# Reading the interface between a minibinder and ParE

The starting design is a 64-residue minibinder that rests its second and third helices against a largely helical face of its target, the plasmid stabilization system protein ParE from Eubacteriales. Every structure and outcome here is predicted, and none rests on a binding measurement.

Target sequence: MDFDYKVFVTDDAEADLDRFIKYLIEVKMNKQAARNVLDDYDATIERLSIVAGSLKLVDDEDLANLGYRKIRFMKHRYFLLYRVEDDTAIVDAIFHDLQDYENVFKEQHDIH

Starting binder sequence: MKIDFKDPKTKKELKKYALKKFKEEGKTYDSFIKIYKEFKKEHKVENSHSLFRFFILIYLDLID

Here is the predicted structure of the unmutated complex.
Amino acid sequence: MDFDYKVFVTDDAEADLDRFIKYLIEVKMNKQAARNVLDDYDATIERLSIVAGSLKLVDDEDLANLGYRKIRFMKHRYFLLYRVEDDTAIVDAIFHDLQDYENVFKEQHDIH
Amino acid sequence: MKIDFKDPKTKKELKKYALKKFKEEGKTYDSFIKIYKEFKKEHKVENSHSLFRFFILIYLDLID
Repeated sequence: MDFDYKVFVTDDAEADLDRFIKYLIEVKMNKQAARNVLDDYDATIERLSIVAGSLKLVDDEDLANLGYRKIRFMKHRYFLLYRVEDDTAIVDAIFHDLQDYENVFKEQHDIH
Repeated sequence: MKIDFKDPKTKKELKKYALKKFKEEGKTYDSFIKIYKEFKKEHKVENSHSLFRFFILIYLDLID
């Protein structure tokens, strides 16, 4: 498969994934759900490497002005929050759909 | 360093390494994180998302 974008996952985004996966394994006691989410994450990263520049900016005006887009997991209610620099998609965070991601992300990154 | 996770020889060597490290460090989530971060840093792994997935799937098999 030819890829249009390199994908770089930041330490912050990795920490988000870590928290979600650890929760599934240790709190929900559901190793199969963790495996399924990890498979979907891998597939979502691969899809991002193809479509990163073609997805729309997020609705939030501040984040859109900074170039942020989101891509949903294919079978789960998570999404990657990312931006494109040259031929690289930079994944800065991972959120669940029910989170107030605009406010959480802005506070975490001191965005006004 | 970009690791080719589709190469059977590479997968076998990484699995052997991971199993040794889990035996040394314990079969815990914290050990998985430590093993992953140490390997990523030591080898300057560029495709870290694939490395993360590779090591955590081994961890999940060990605690089954």

On binder helix 2, Tyr29 hydrogen-bonds to target Asp18, Asp30 pairs with target Lys22, and Tyr36 and Lys40 reach target Glu14. On helix 3, Phe52, Ile56 and Leu60 cover a nonpolar strip that includes target Leu17, Ile21, Ile25 and Leu38. Binder Arg53 forms a salt bridge with target Asp39, while the binder's acidic end meets target Lys31 and Arg35.

Each trial edits the current lead, meaning the best design so far, and is judged against it.

## 1. Tyr29→Phe

The trial tests Tyr29→Phe in helix 2. Predicted verdict: a large loss. The tyrosine hydrogen-bonds to the side chain and backbone of target Asp18. Phenylalanine still lies against target Asp18, Lys22 and Ile25, but has no hydroxyl to make those bonds. Since the packing survives, the missing hydrogen bonds are the likely cost. Tyr29 stays.

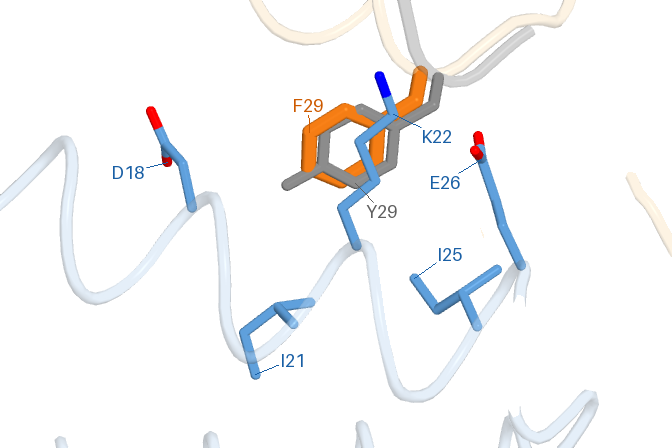
Tyr29→Phe near target Asp18, Lys22 and Ile25, with the old side chain in gray, the new one in orange and target residues in blue. Throughout, dashed lines are the polar contacts of just the one model drawn; the text counts only contacts that most of the models share.

## 2. Phe52→Met

Introduce Phe52→Met in helix 3 and what you get is no real shift in predicted binding. Methionine keeps the ring's contacts with target Glu14 and Leu17, and trades target Leu38 for Asp18. A flexible nonpolar chain appears to cover this patch about as well as a ring does. With nothing gained, Phe52 stays.

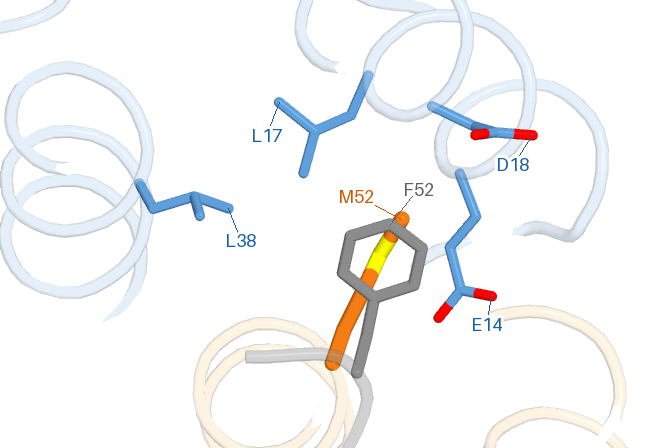
Phe52→Met beside target Glu14, Leu17, Asp18 and Leu38.

## 3. Asp64→Glu

The binder bearing Asp64→Glu is predicted to engage the target about as tightly as the current lead does. The terminal aspartate forms salt bridges with target Lys31 and Arg35, whereas the longer glutamate only grazes that lysine. These bridges may be worth little, as is common at an exposed chain end. The edit is not kept.

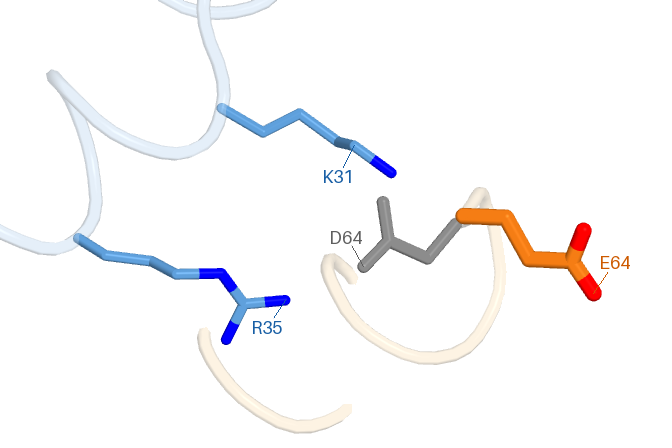
Asp64→Glu with target Lys31 and Arg35.

## 4. Leu57→Asn

Next comes Leu57→Asn in helix 3. Computed verdict: a gain. Leucine only brushes target Arg35 and Leu38, and asparagine only brushes the arginine, so direct contacts explain little.

Nearby, binder Arg53 gains a hydrogen bond to the backbone of target Leu38 and a salt bridge with target Asp42. These may outweigh the contacts lost between binder Tyr36 and target Glu14, and between binder Lys40 and target Asp11. Asn57 is carried forward.

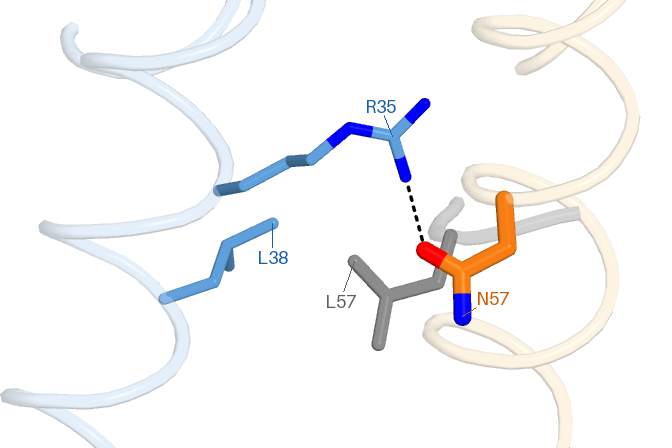
Leu57→Asn near target Arg35 and Leu38.

## 5. Phe52→Tyr

Introduce Phe52→Tyr and modelled binding stays about where it is. The ring still rests on target Leu38, and its new hydroxyl bonds to target Asp18, while binder Tyr59 loses contact with target Ile25. An added hydrogen bond need not help, since its partners must give up bonds to water to form it. Phe52 remains.

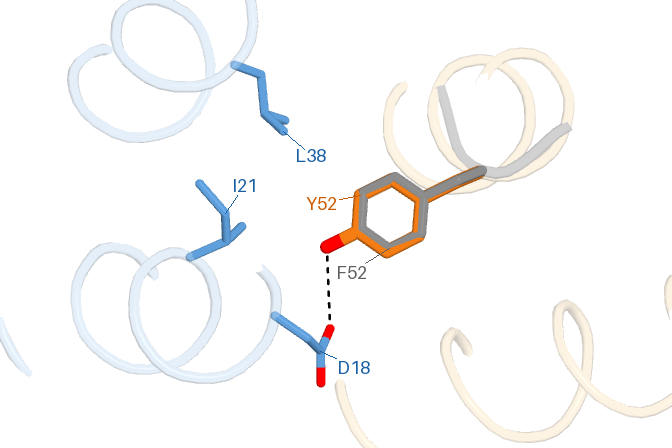
Phe52→Tyr among target Asp18, Ile21 and Leu38.

## 6. Arg53→Lys

The binder bearing Arg53→Lys in helix 3 is expected to hold the target far less tightly than the current lead does. Lysine preserves the salt bridges with target Asp39 and Asp42, but neither lies against target Leu38 nor bonds to its backbone. Charge alone seems insufficient: arginine's broad guanidinium group can reach more partners at once. Arg53 stays.

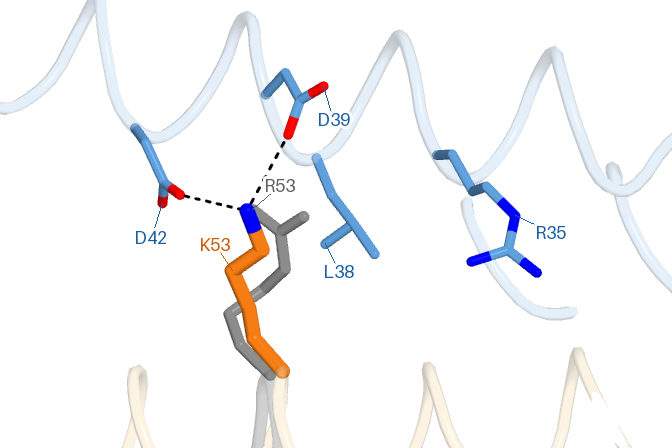
Arg53→Lys with target Leu38, Asp39 and Asp42.

## 7. Ile33→Phe

The edit here is Ile33→Phe in helix 2. Predicted verdict: a loss. Isoleucine sits against target Asp18, and phenylalanine extends that contact to target Glu14. Binder Tyr36 also regains its hold on that glutamate, so the contacts do not explain the decline. A bulky ring may simply sit poorly between acidic side chains. Ile33 is retained.

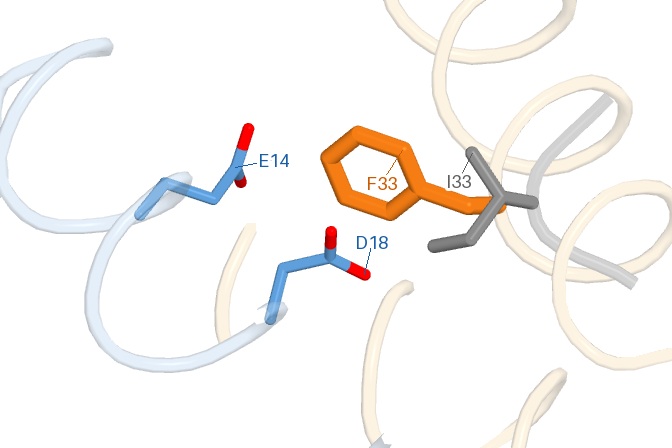
Ile33→Phe beside target Glu14 and Asp18.

## 8. Leu60→Trp

Introduce Leu60→Trp in helix 3 and what you get is a steep decline in predicted binding. Leucine nestles against target Ile25, Lys31 and Arg35. Tryptophan also reaches target Ala34 and Leu38, while binder Tyr59 comes away from target Ile25. The large indole may crowd a site that leucine already fills, so touching more residues need not mean fitting better. The edit is dropped.

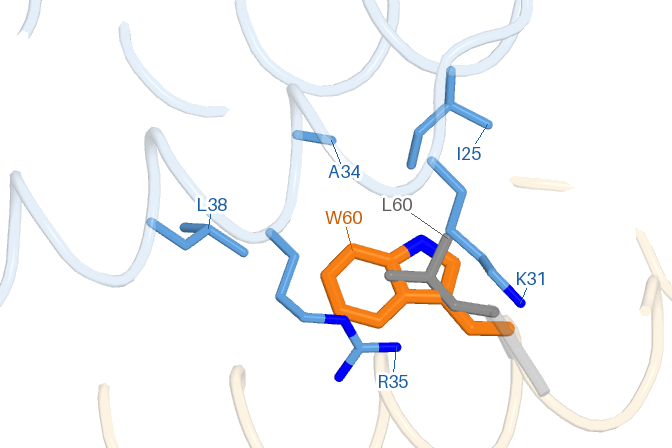
Leu60→Trp among target Ile25, Lys31, Ala34, Arg35 and Leu38.

## 9. Ile63→Thr

With Ile63→Thr at the end of helix 3, the binder is predicted to engage the target more tightly than the current lead does. The backbone hydrogen bond to target Lys31 persists, and threonine's hydroxyl adds a bond to the same residue, plausibly securing the helix end.

Binder Tyr36 and Lys40 also recover their contacts with target Glu14 and Asp11, respectively, although binder His49 and Leu60 give up some of theirs. The benefit may therefore be partly indirect. Thr63 joins Asn57 in the current lead.

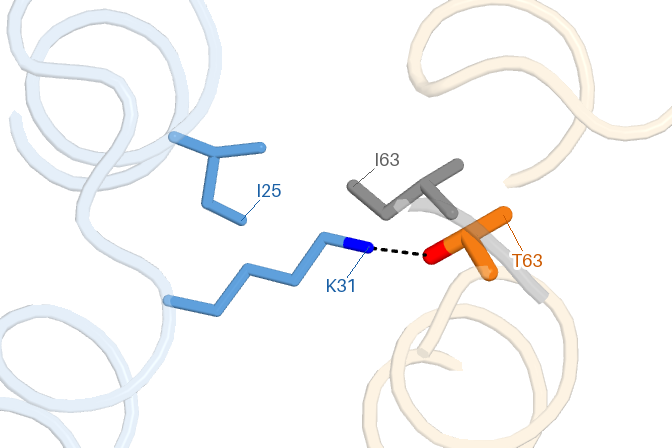
Ile63→Thr near target Ile25 and Lys31.

## 10. Tyr29→Phe

Tyr29→Phe returns, now on the updated lead. Computed verdict: a loss. Phenylalanine lies against target Ile21, Lys22 and Ile25, but gives up both packing and hydrogen bonding with target Asp18. Binder His49 regains contacts with target Tyr41 and Asp42, apparently without making up for the hydroxyl. Tyr29 is kept.

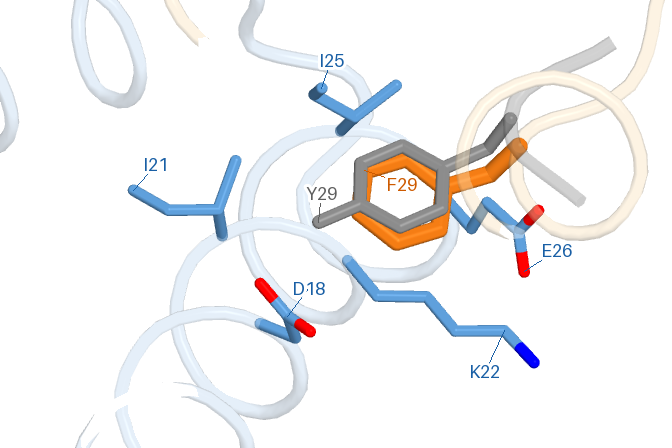
Tyr29→Phe with target Asp18, Ile21, Lys22 and Ile25.

## 11. Tyr36→His

Make the edit Tyr36→His in helix 2 and modelled binding falls sharply. Tyrosine leans on target Glu14 and hydrogen-bonds to it, whereas histidine makes no lasting contact with the target, probably because it is too short. That may not be the whole cause, since trial 4 improves despite losing the same contacts. Tyr36 stays.

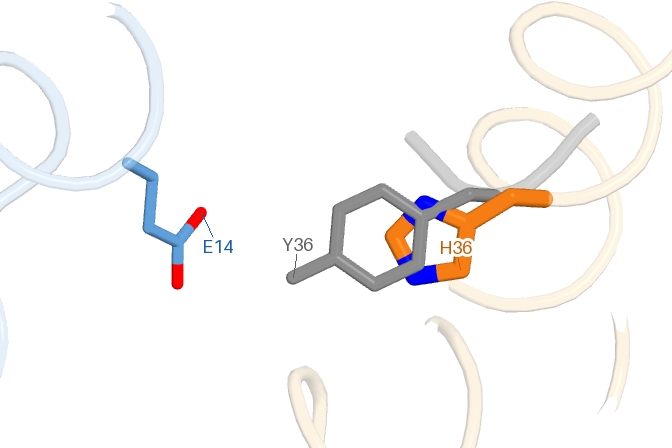
Tyr36→His beside target Glu14.

## 12. Thr63→Tyr

The binder bearing Thr63→Tyr is predicted to grip the target far less tightly than the current lead does. Tyrosine keeps the backbone bond to target Lys31 and lies against that residue, but the side-chain hydrogen bond disappears. Taken with the original isoleucine, this suggests that the position favors a hydroxyl held close to the backbone. Thr63 remains.

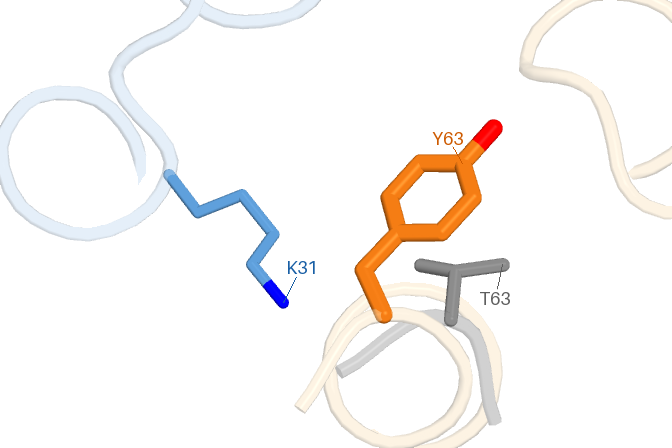
Thr63→Tyr next to target Lys31.

## 13. Ser48→Leu

This trial tests Ser48→Leu in helix 3. Predicted verdict: a large loss. Serine only skims target Val9 and Glu14, and leucine finds no stable partner on the target. Binder Arg53, meanwhile, loses its bond to the backbone of target Leu38. The extra bulk may shift how the helix sits, though the direct contacts leave the cause unclear. Ser48 stays.

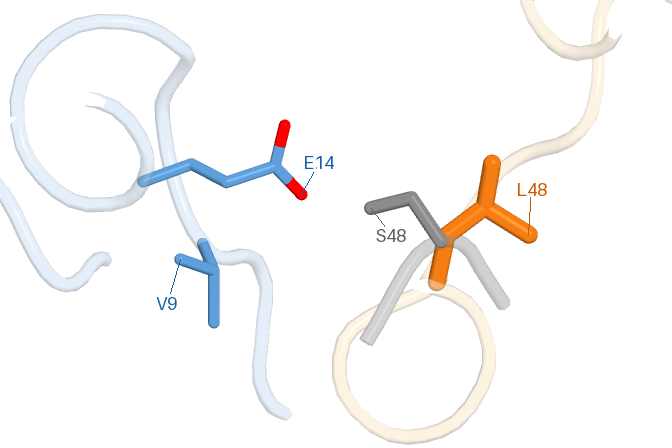
Ser48→Leu near target Val9 and Glu14.

## 14. Ser50→Gln

Introduce Ser50→Gln in helix 3 and what you get is an improvement in predicted binding. Neither residue keeps contact with the target, although neighboring binder His49 settles back against target Tyr41. Glutamine favors helices more than serine does and may steady this segment, but the contacts cannot establish that. Gln50 is carried forward with Asn57 and Thr63.

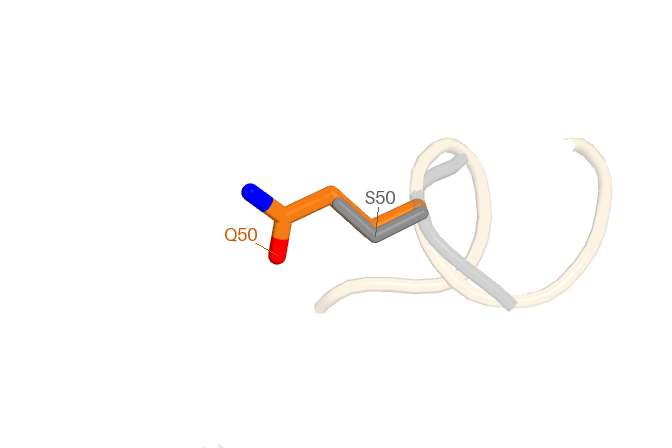
Ser50→Gln, with no target residue near enough to be drawn.

## 15. Tyr29→Glu

Carrying Tyr29→Glu, the binder is expected to engage the target much more weakly than the current lead does. Glutamate still touches target Lys22, but loses the hydrogen bonds to target Asp18 and the contact with target Ile25. It also brings negative charge close to target Asp18 and Glu26, so repulsion probably compounds the loss of the ring. The edit is discarded.

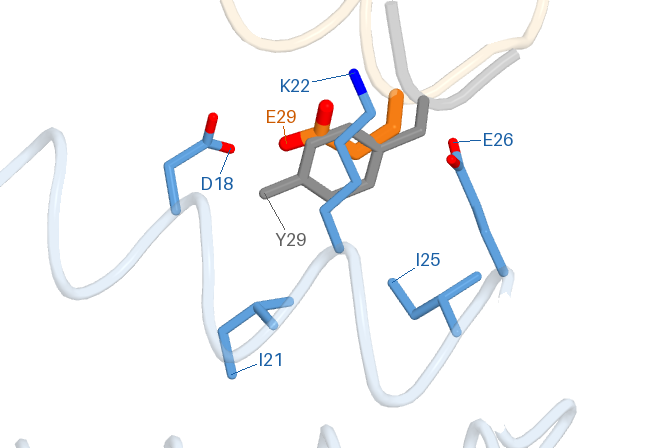
Tyr29→Glu among target Asp18, Lys22, Ile25 and Glu26.

## 16. Tyr29→Phe

Tyr29→Phe is now tested with Gln50 in place. Computed verdict: a large loss. The ring rests on target Ile21, Lys22 and Ile25 without bonding to target Asp18. Binder His49 and Phe52 also lose touch with target Ile45 and Leu17, respectively. Seeing a penalty in three different backgrounds strengthens the case for the hydroxyl. Tyr29 stays.

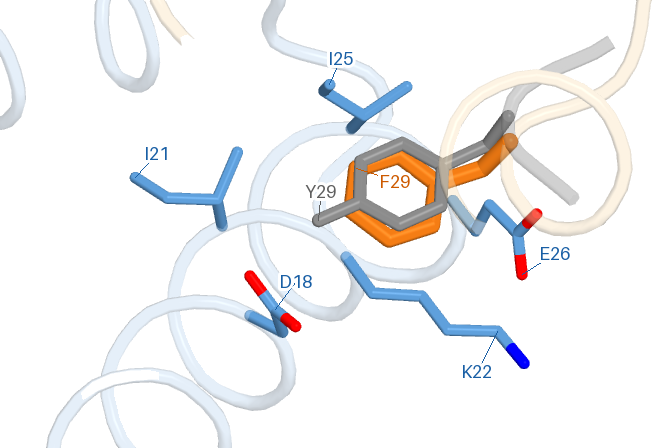
Tyr29→Phe beside target Asp18, Ile21, Lys22 and Ile25.

## 17. Leu60→Glu

Introduce Leu60→Glu and predicted binding drops steeply. Glutamate gains a salt bridge with target Arg35 and a backbone hydrogen bond to target Lys31, but leaves target Ile25. Binder Asp61 loses its own bridge to that arginine, so the edit seems to give up nonpolar packing merely to swap ion pairs. Leu60 is retained.

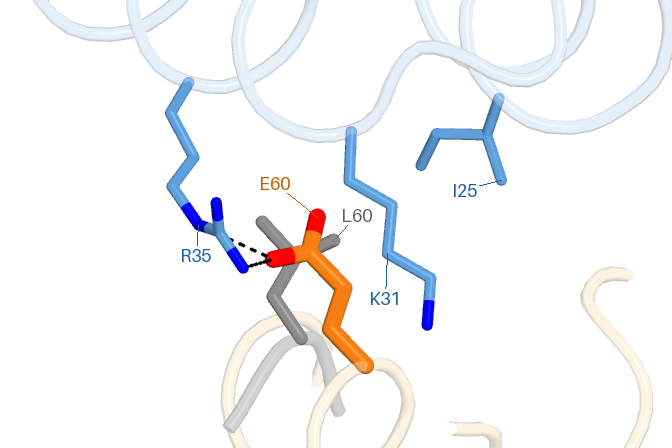
Leu60→Glu with target Ile25, Lys31 and Arg35.

## 18. Tyr29→Trp

The binder bearing Tyr29→Trp is modelled as holding the target far less tightly than the current lead does. Tryptophan covers target Asp18, Ile21, Lys22 and Ile25, but makes no hydrogen bond to the aspartate. Binder Asp30 loses its bridge to target Lys22 and binder Ile33 parts from target Asp18, suggesting that the larger ring also disturbs its neighbors. The edit is not kept.

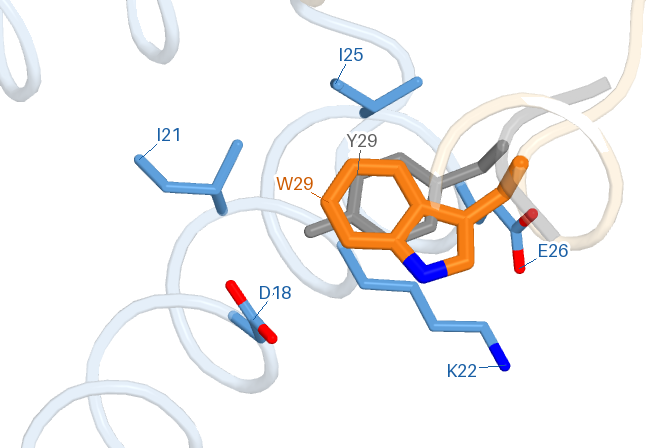
Tyr29→Trp near target Asp18, Ile21, Lys22 and Ile25.

## 19. Tyr29→Met

The edit is Tyr29→Met. Predicted verdict: a large loss. Methionine touches target Ile21 and Lys22, but loses tyrosine's contacts with target Asp18 and Ile25. Like every other replacement tried here, it fails to hydrogen-bond to that aspartate, which is the simplest shared explanation. The current lead is unchanged.

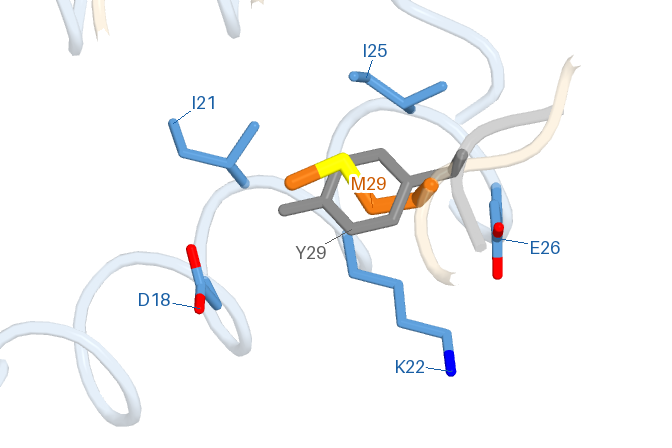
Tyr29→Met with target Asp18, Ile21, Lys22 and Ile25.

## The resulting design

The best design overall carries Ser50→Gln + Leu57→Asn + Ile63→Thr. It is predicted to bind far better than the starting design, and its interface is modelled with confidence.

Final binder sequence: MKIDFKDPKTKKELKKYALKKFKEEGKTYDSFIKIYKEFKKEHKVENSHQLFRFFINIYLDLTD

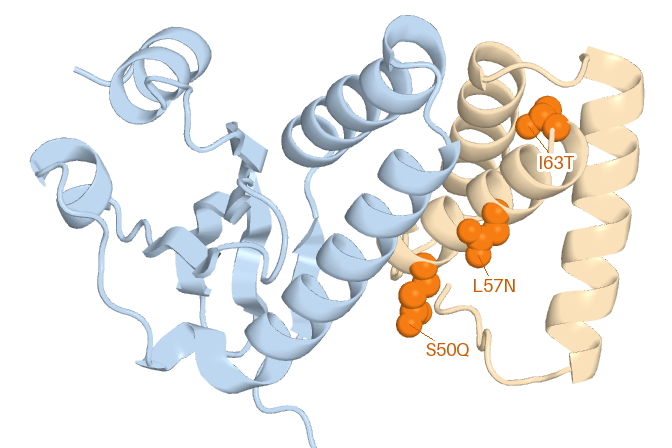
The whole final complex, with the target in pale blue, the binder in pale orange and the side chains that differ from the start as orange spheres.

## What this target wants from a binder

On binder helix 2, the predictions favor tyrosines whose hydroxyls reach acidic partners: Tyr29 at target Asp18 and Tyr36 at target Glu14. On helix 3, they favor arginine at position 53, which joins salt bridges to target Asp39 and Asp42 with a bond to the backbone of target Leu38. They also favor a medium-sized nonpolar residue at position 60, where leucine meets target Ile25, and a short hydroxyl-bearing one at position 63, where threonine bonds to target Lys31.

At the margins of the interface, polar Gln50 and Asn57 in the binder improve predicted binding, probably indirectly. Binder position 52 tolerates methionine or tyrosine in place of phenylalanine, and position 64 accepts either acidic residue.

The predictions argue against extra bulk at binder positions 33, 48, 60 and 63, and against negative charge at 29 or 60. They also discourage seemingly conservative edits that remove a well-placed hydrogen bond, such as Tyr29→Phe and Arg53→Lys.